Interviewer: A phenylalanine near the end of a helix, next to a glutamate, marks this site on a bacterial GCN5-related N-acetyltransferase. The binder is an antibody Fv.

Target: MYIRIAIDDDLNALATLFDEYRMCLGRESNLKDCKAFIQARLFENDSVIFLAFKSDVPVGFIQLFPSYSTILLKPLWYFDDLFVLEDYRGSGIATALVAKAKELADEAQVVAVRRDNIEGEGFLLI

Starting binder: VH: QVQLQQPGSELVRPGASVKLSCKASGYNFGSRTMHWVKQRPGQGLEWIGNILIWKGIINYNEKFKRKATLTVDTSSNTAYMELSSLTSEDSAVYFCTVGLLAYWGQGTSVTVSS VL: DVVMTQTPLSLPVSLGDQASISCRSSQSTESLGGIIQIHWYLQKPGQSPKLLIYKISNRFSGVPDRFSGSGSGTDFTLKISRVEAEDLGVYFCSQSTLISHTFGGGTKLEIK

Backbone model:
């Protein structure tokens, strides 16, 4: 298993994973809009996406966004988008993706949190 | 074609506030990050902050956190920046910019004068 | 805070000369797992800045191939192989992360 930051050449792989993620959440497939969204994220560098591979096959991702903590009055990084293909779940890929996100946040000296979905916005420290 | 339309100038008094507009066209406004940049002679370009519109996330340069307030109106494809408690140090050209700071408005020249 | 230092502050040239502008970052682009990116902008007199080079060496759409960017670590260079009149103006480097953008002080490319 190998994890790295996604690059421009990963557009098609990421768009496919994002489309699968959205479908698991009950949305209809829309690969065209997923490509457009991911292309903007990769070009504009307004988020970080880690891409996980098994045997050179992309199998999951985590997406981090910059935000601001009202409680701490300082910058933080958060995610609420974490996905692993169903056939690859239960093998530690999601845990490894979260660990990479925390490692990057620690190096940047910011707090990394998971967005809490209860009644909208909230955060859990990771 | 990406276009960002800004008014050319604003003359304001010390201690007042001003709300600068940036009307966007030619792209999906809600899916791109909008940035604001200040330019004074001798200090070059300063990034003020951005809005990730689709997430509703606003980030500020710490220097501008108590000076600038960023908002958007998605129904009119317009971004706004309000500058408060104006002083002569706020006299500058203010740009909106999108797409990795690739597409820029023409800038609004703010003059703070008694 | 990240500091971007550009040299020279002024670069007088004759048309057709090669020009080289340097930018040094106080923070290595090899830190933070690759989220730190370096870009170059040109601001012509009376105009808004325009993106020339993004992510160290990629030419933005419509930028002539006489512009090239290079560098690693803390040291980055913009080169113009043959200066044309439309290239005159102030060049800015910048460093971006997820939460900030920082510009260099600018280099004025002007006729001797």
């Amino acid at each position: 298993m190998y994890i790295r930051i996604a690059i421009d050449d990963d557009l098609n792989a990421l768009a496919t994973l994002f489309d699968e993620y959205r479908m698991c959440l009950g949305r209809e497939s829309n690969l065209k809009d997923c490509k457009a969204f991911i292309q903007a994220r990769l070009f504009e560098n307004d988020s970080v996406i880690f891409l996980a591979f098994k045997s050179d096959v992309p199998v999951g991702f985590i997406q981090l966004f910059p935000s601001y903590s009202t409680i701490l009055l300082k910058p933080l990084w958060y995610f609420d988008d974490l996905f692993v293909l169903e056939d690859y779940r239960g093998s530690g890929i999601a845990t490894a993706l979260v660990a990479k996100a925390k490692e990057l946040a620690d190096e940047a000296q910011v707090v990394a949190v998971r967005r809490d979905n209860i009644e909208g916005e909230g955060f859990l420290l990771i | 074609q990406v276009q960002l339309q800004q008014p050319g100038s604003e003359l304001v008094r010390p201690g007042a506030s001003v709300k600068l507009s940036c009307k966007a066209s030619g792209y999906n406004f809600g899916s791109r990050t909008m940035h604001w940049v200040k330019q004074r002679p001798g200090q070059g370009l300063e990034w003020i902050g951005n809005i990730l519109i689709w997430k509703g996330i606003i980030n500020y340069n710490e220097k501008f956190k108590r000076k600038a307030t960023l908002t958007v109106d998605t129904s009119s494809n317009t971004a706004y920046m309000e500058l408060s408690s104006l002083t002569s140090e706020d006299s500058a050209v203010y740009f909106c910019t999108v797409g990795l700071l690739a597409y820029w408005g023409q800038g609004t020249s703010v003059t703070v004068s008694s | 805070d990240v500091v971007m230092t550009q040299t020279p502050l002024s670069l007088p040239v004759s048309l057709g000369d090669q020009a080289s502008i340097s930018c040094r970052s106080s923070q290595s682009t090899e830190s933070l797992g690759g989220i730190i990116q370096i870009h170059w902008y040109l601001q012509k007199p009376g105009q808004s800045p325009k993106l020339l080079i993004y992510k160290i060496s990629n030419r933005f759409s419509g930028v002539p191939d006489r512009f090239s960017g290079s560098g690693s670590g803390t040291d980055f260079t913009l080169k113009i192989s043959r200066v044309e009149a439309e290239d005159l103006g102030v060049y800015f480097c910048s460093q971006s992360t997820l939460i900030s953008h920082t510009f260099g002080g600018g280099t004025k490319l002007e006729i001797k």

Designer: Nothing here is measured: structures and binding effects are all model predictions. Numbering is sequential along each chain. Binder residues carry VH or VL, and the rest are the target's.

Interviewer: The first trial is VH M34L, at a CDR-H1 methionine with no lasting hold on the target. Does the grip weaken or strengthen?

Designer: Neither, by prediction. The leucine makes no contact either, and the starting design remains the running best.

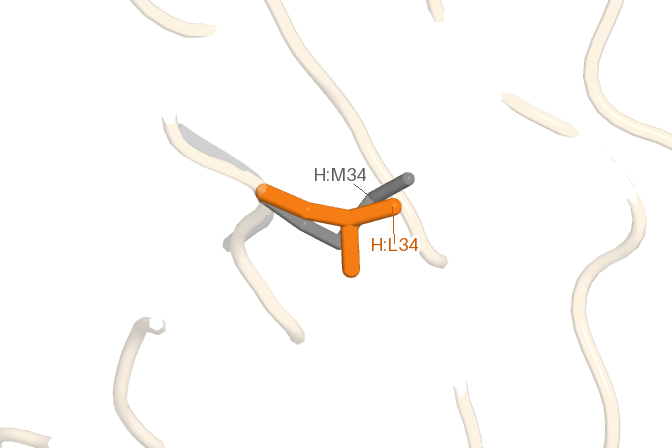
Close-up of VH M34L with no target residue near enough to draw; in these views old side chains are gray, new ones orange and target residues blue. Each close-up shows one of several predicted models, with close polar atoms joined by dashes; the text counts only contacts that most of the models share.

Interviewer: VH L52, in CDR-H2, rests against D46 and F65. How does binding shift with VH L52T?

Designer: Predicted binding doesn't shift. The shorter threonine reaches neither, suggesting those contacts are dispensable. Leucine stays.

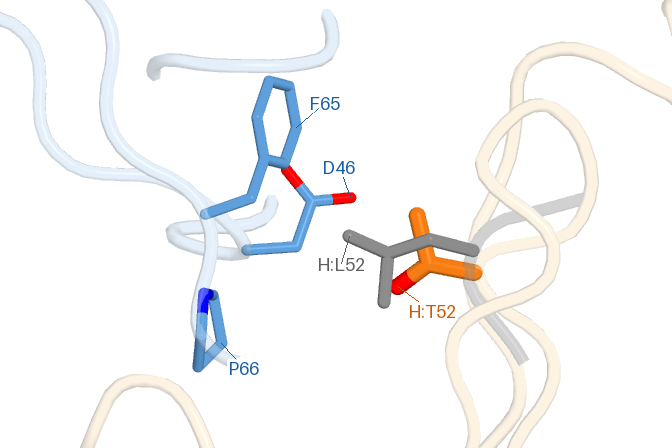
VH L52T with target D46, F65 and P66.

Interviewer: VL T97, in CDR-L3, grazes N45. What happens to affinity with VL T97D?

Designer: Computed affinity holds steady. The aspartate finds no partner, and VL Q37 leaves N45 at no apparent cost. The substitution is dropped.

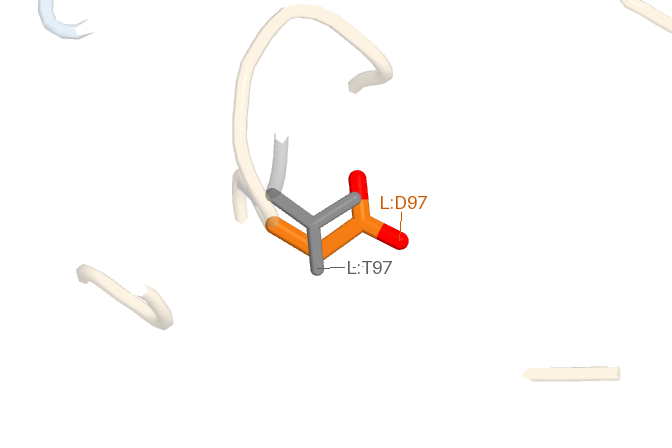
VL T97D, with no target residue near enough to draw.

Interviewer: VH G99, in CDR-H3, skims F43 and E44, while VL F60, in CDR-L2, leans on F43. Is VH G99S + VL F60L beneficial?

Designer: It is predicted to be inconsequential. The serine stays marginal and the leucine loses F43, perhaps tolerably because VH L100 and VL Y54 still cover that ring. Neither is kept.

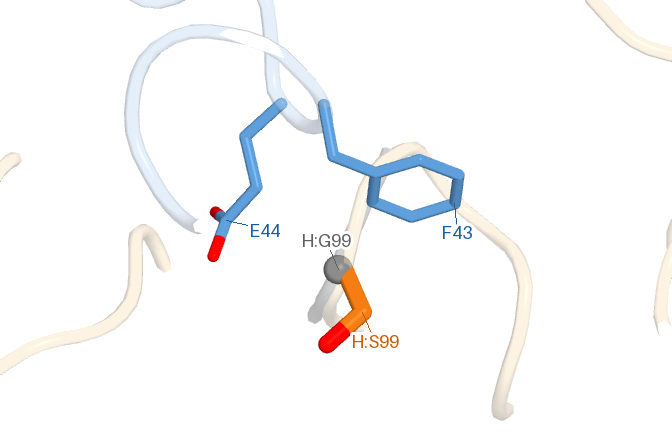
VH G99S with target F43 and E44.

Interviewer: VH K55 touches F65 and forms salt bridges with D80 and D81. VL G33, in CDR-L1, brushes I5, L104 and E107. Is the target bound less tightly after VH K55V + VL G33R?

Designer: Yes, far less tightly in the prediction, with no reliable placement of the binder. Valine cannot pair with the aspartates, and arginine may crowd a spot that suited glycine. Either could be responsible, and both are discarded.

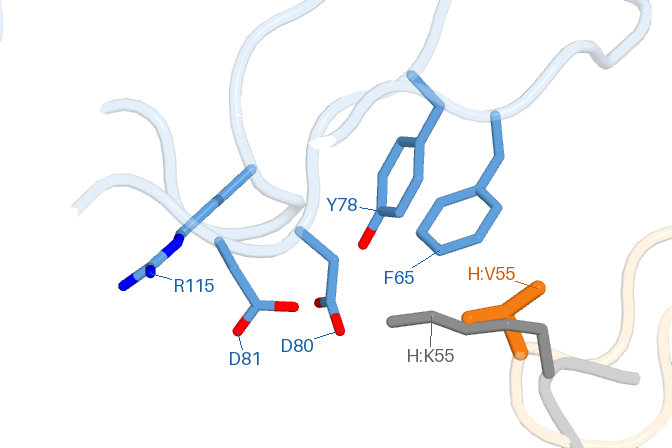
VH K55V with target F65, Y78, D80, D81 and R115.

Interviewer: VH W54 lies against F37, R41, D46 and F65, while VL G34 has no regular partner. Is the interaction reinforced by VH W54Q + VL G34Y?

Designer: The model leaves it about as is. Glutamine retains only F37, while the tyrosine reaches I5, so a gain may offset a loss. The starting design is still the running best.

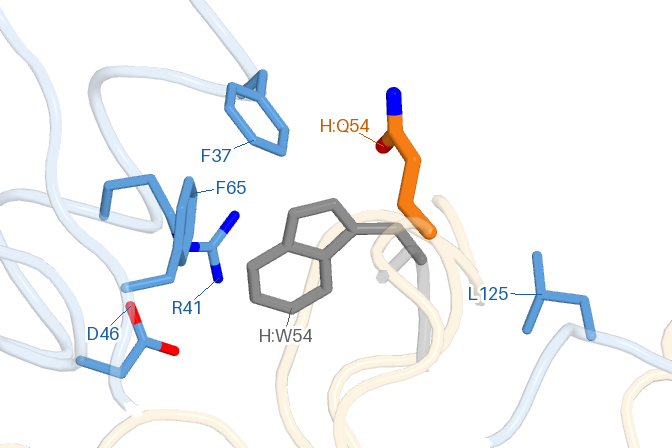
VH W54Q with target F37, R41, D46 and F65.

Interviewer: Does VH G99R, replacing the glycine that skims F43 and E44, weaken or strengthen the grip?

Designer: It strengthens the predicted grip and becomes the running best. The arginine itself still only skims them. Elsewhere, VH W54 gains a hydrogen bond to D46 and VH K55 loses its bridge to D81. Positive charge may suit this acidic area, but the contacts don't clearly explain the gain.

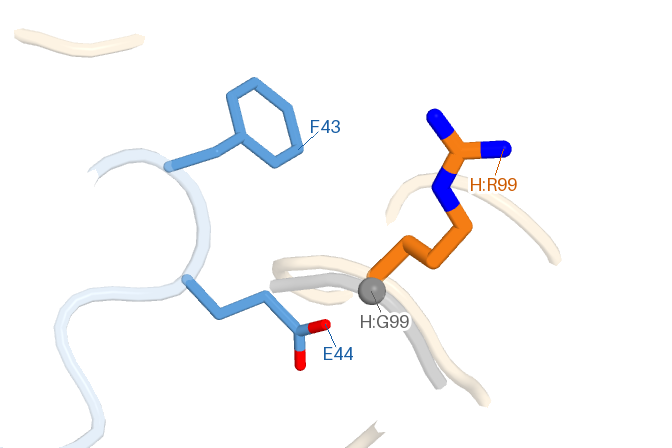
VH G99R with target F43 and E44.

Interviewer: VH R32, in CDR-H1, touches A40 and forms a salt bridge with E44. How does binding shift with VH R32H?

Designer: Upward, in the model, so it joins VH G99R in the running best. Histidine sits against E44 and hydrogen-bonds to it, and VH K55 regains D81. A compact polar ring may fit here better than a long, flexible arginine.

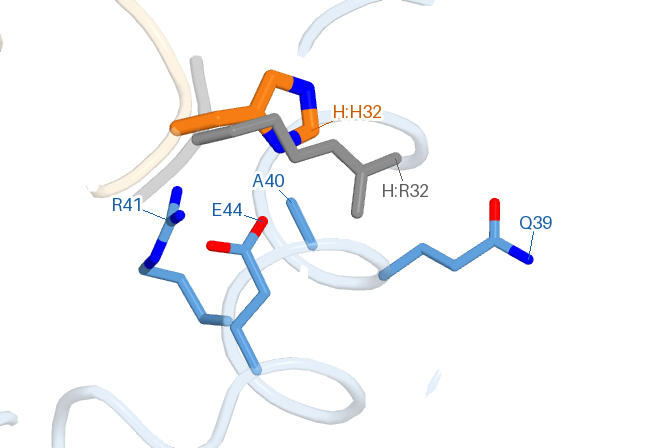
VH R32H with target Q39, A40, R41 and E44.

Interviewer: VH N59 grazes P66 and S67. VL L32 touches E107 and A108, with a backbone hydrogen bond to E107. What happens to affinity with VH N59Y + VL L32I?

Designer: Predicted affinity holds steady. The tyrosine meets P66 and hydrogen-bonds to its backbone, while the isoleucine keeps only A108. The effects may cancel, and neither is carried forward.

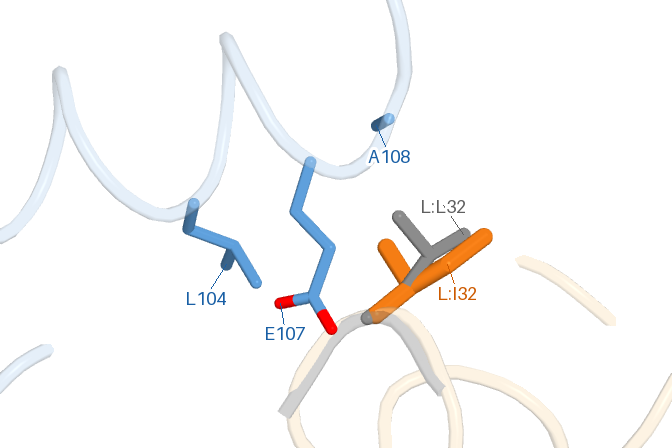
VL L32I with target L104, E107 and A108.

Interviewer: VL I99, in CDR-L3, rests on P66. Is VL I99T beneficial?

Designer: It is inconsequential, by prediction. Threonine has a similar branched shape and still meets P66, which probably suffices. The running best is unchanged.

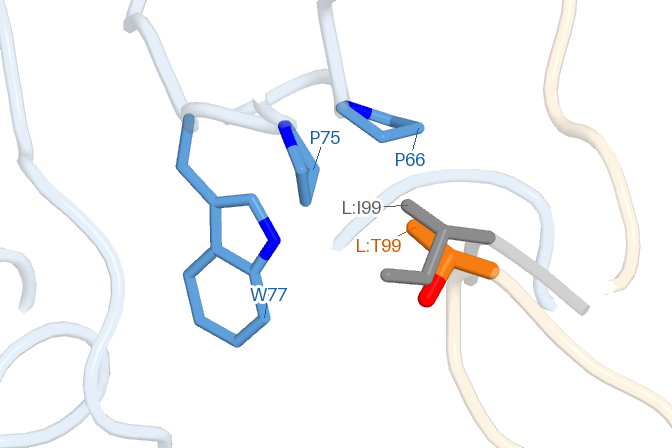
VL I99T with target P66, P75 and W77.

Interviewer: VL L98 nestles among residues including V48, P66 and W77, and VH W54 spans the patch around F37 and F65. Is the target bound less tightly after VH W54T + VL L98N?

Designer: Yes, predicted binding is far weaker, and both are dropped. Threonine loses touch with the target, and asparagine keeps only V48. Burying a polar amide among nonpolar groups is usually costly. Since VH W54Q was tolerated in another pairing, I suspect VL L98N, but nothing isolates it.

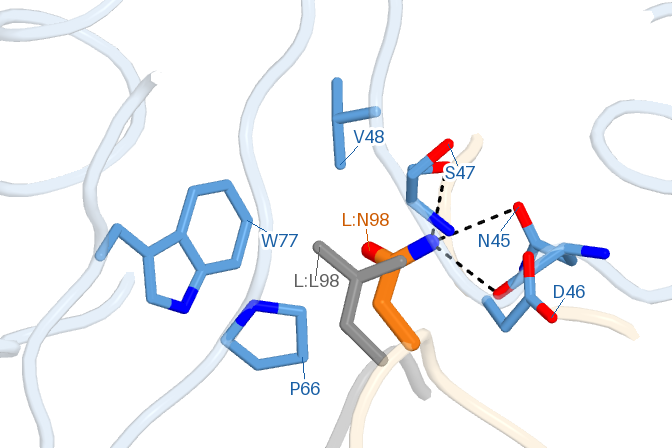
VL L98N with target N45, D46, S47, V48, P66 and W77.

Interviewer: VL I35, in CDR-L1, touches W77 and hydrogen-bonds to N45 through the backbone, while VL I99 rests on P66. Is the interaction reinforced by VL I35L + VL I99T?

Designer: Yes, it is predicted to be reinforced, and both enter the running best. The leucine keeps those contacts and adds I5, V48 and L104, while the threonine stays on P66. VL I99T alone was neutral, so the credit probably goes to leucine, which branches farther from the backbone and seems to fill this hydrophobic patch better.

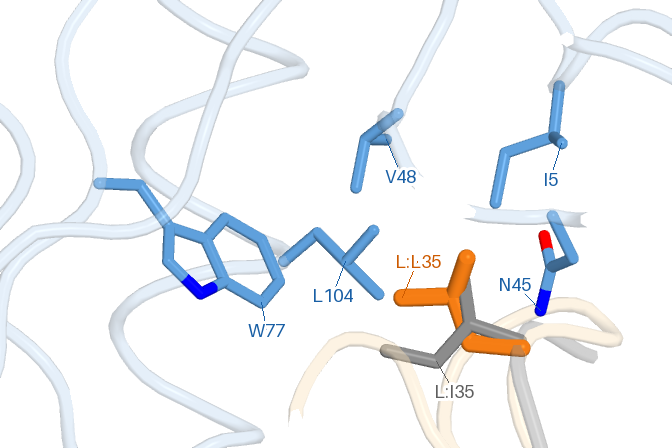
VL I35L with target I5, N45, V48, W77 and L104.

Interviewer: VH G30 makes no lasting contact, and VH R99 now lies against E44. Does VH G30T + VH R99A weaken or strengthen the grip?

Designer: The modelled grip is essentially unchanged, so neither is kept. Threonine finds no partner, and alanine only brushes F43 and E44. That casts doubt on charge as the reason VH G99R helped.

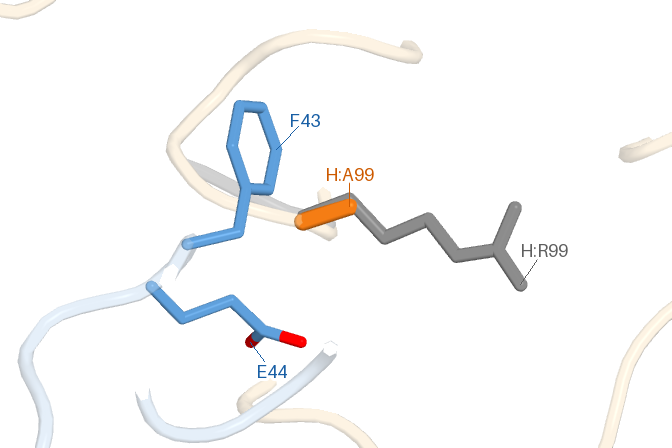
VH R99A with target F43 and E44.

Interviewer: VH S31 makes a backbone hydrogen bond to R41. How does binding shift with VH S31G + VH R99K, which also replaces the arginine against E44?

Designer: No shift is predicted. Glycine preserves the bond, which needs no side chain, and lysine only grazes F43 and E44. The running best stands.

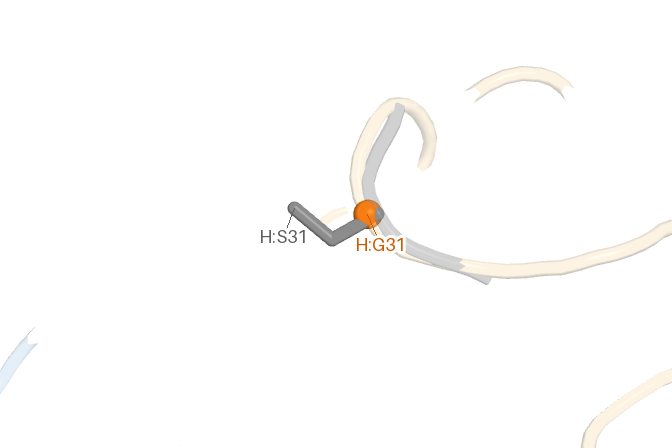
VH S31G, with no target residue near enough to draw.

Interviewer: VH L100, in CDR-H3, sits against F43 and E44. What happens to affinity with VH L100Y?

Designer: Computed affinity falls sharply, so leucine stays. Tyrosine keeps those contacts and adds a hydrogen bond to N45, but VL Q37 loses N45 and VL K55 loses its bond to the F43 backbone. The larger ring probably disturbs its neighbours, despite its own added contact.

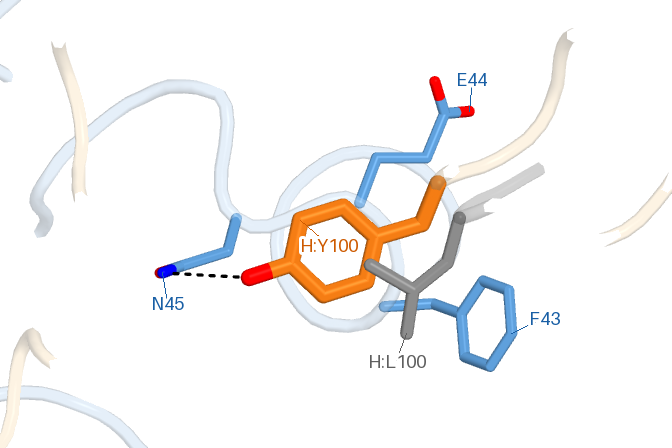
VH L100Y with target F43, E44 and N45.

Interviewer: Which design is best overall?

Designer: The one carrying VH R32H + VH G99R + VL I35L + VL I99T. It is predicted to bind far better than the start, with a confidently modelled interface.

Final binder: VH: QVQLQQPGSELVRPGASVKLSCKASGYNFGSHTMHWVKQRPGQGLEWIGNILIWKGIINYNEKFKRKATLTVDTSSNTAYMELSSLTSEDSAVYFCTVRLLAYWGQGTSVTVSS VL: DVVMTQTPLSLPVSLGDQASISCRSSQSTESLGGLIQIHWYLQKPGQSPKLLIYKISNRFSGVPDRFSGSGSGTDFTLKISRVEAEDLGVYFCSQSTLTSHTFGGGTKLEIK

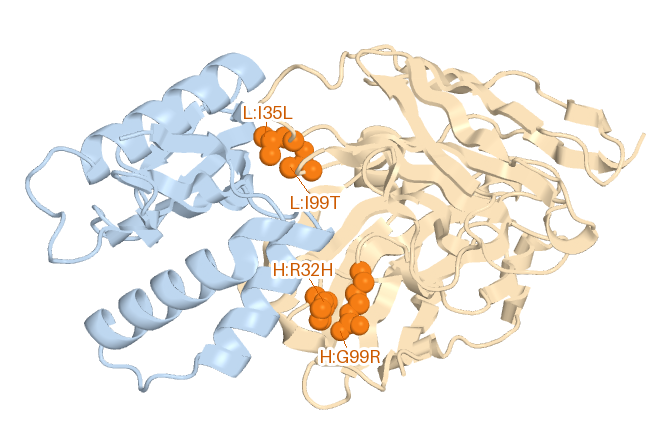
The final complex, with the target pale blue, the binder pale orange and side chains that differ from the start as orange spheres.

Interviewer: What does this target want from a binder?

Designer: The predictions favor a close fit around F43 to D46: leucine at VH 100 against F43, histidine at VH 32 bonding to E44, and VH T33 bonding to E44 and D46. They favor leucines at VL 35 and VL 98 on the hydrophobic surface around V48 and W77. Arginine beats glycine at VH 99, though alanine and lysine do about as well in later pairings.

The best model also keeps VH W54 against F37 and F65, and lysines at VH 55 and VL 55 facing D80 and D8, though no trial isolates their value. The predictions argue against tyrosine at VH 100, against exchanging VH K55 for valine while putting arginine at VL 33, and against making VH W54 and VL L98 small and polar together.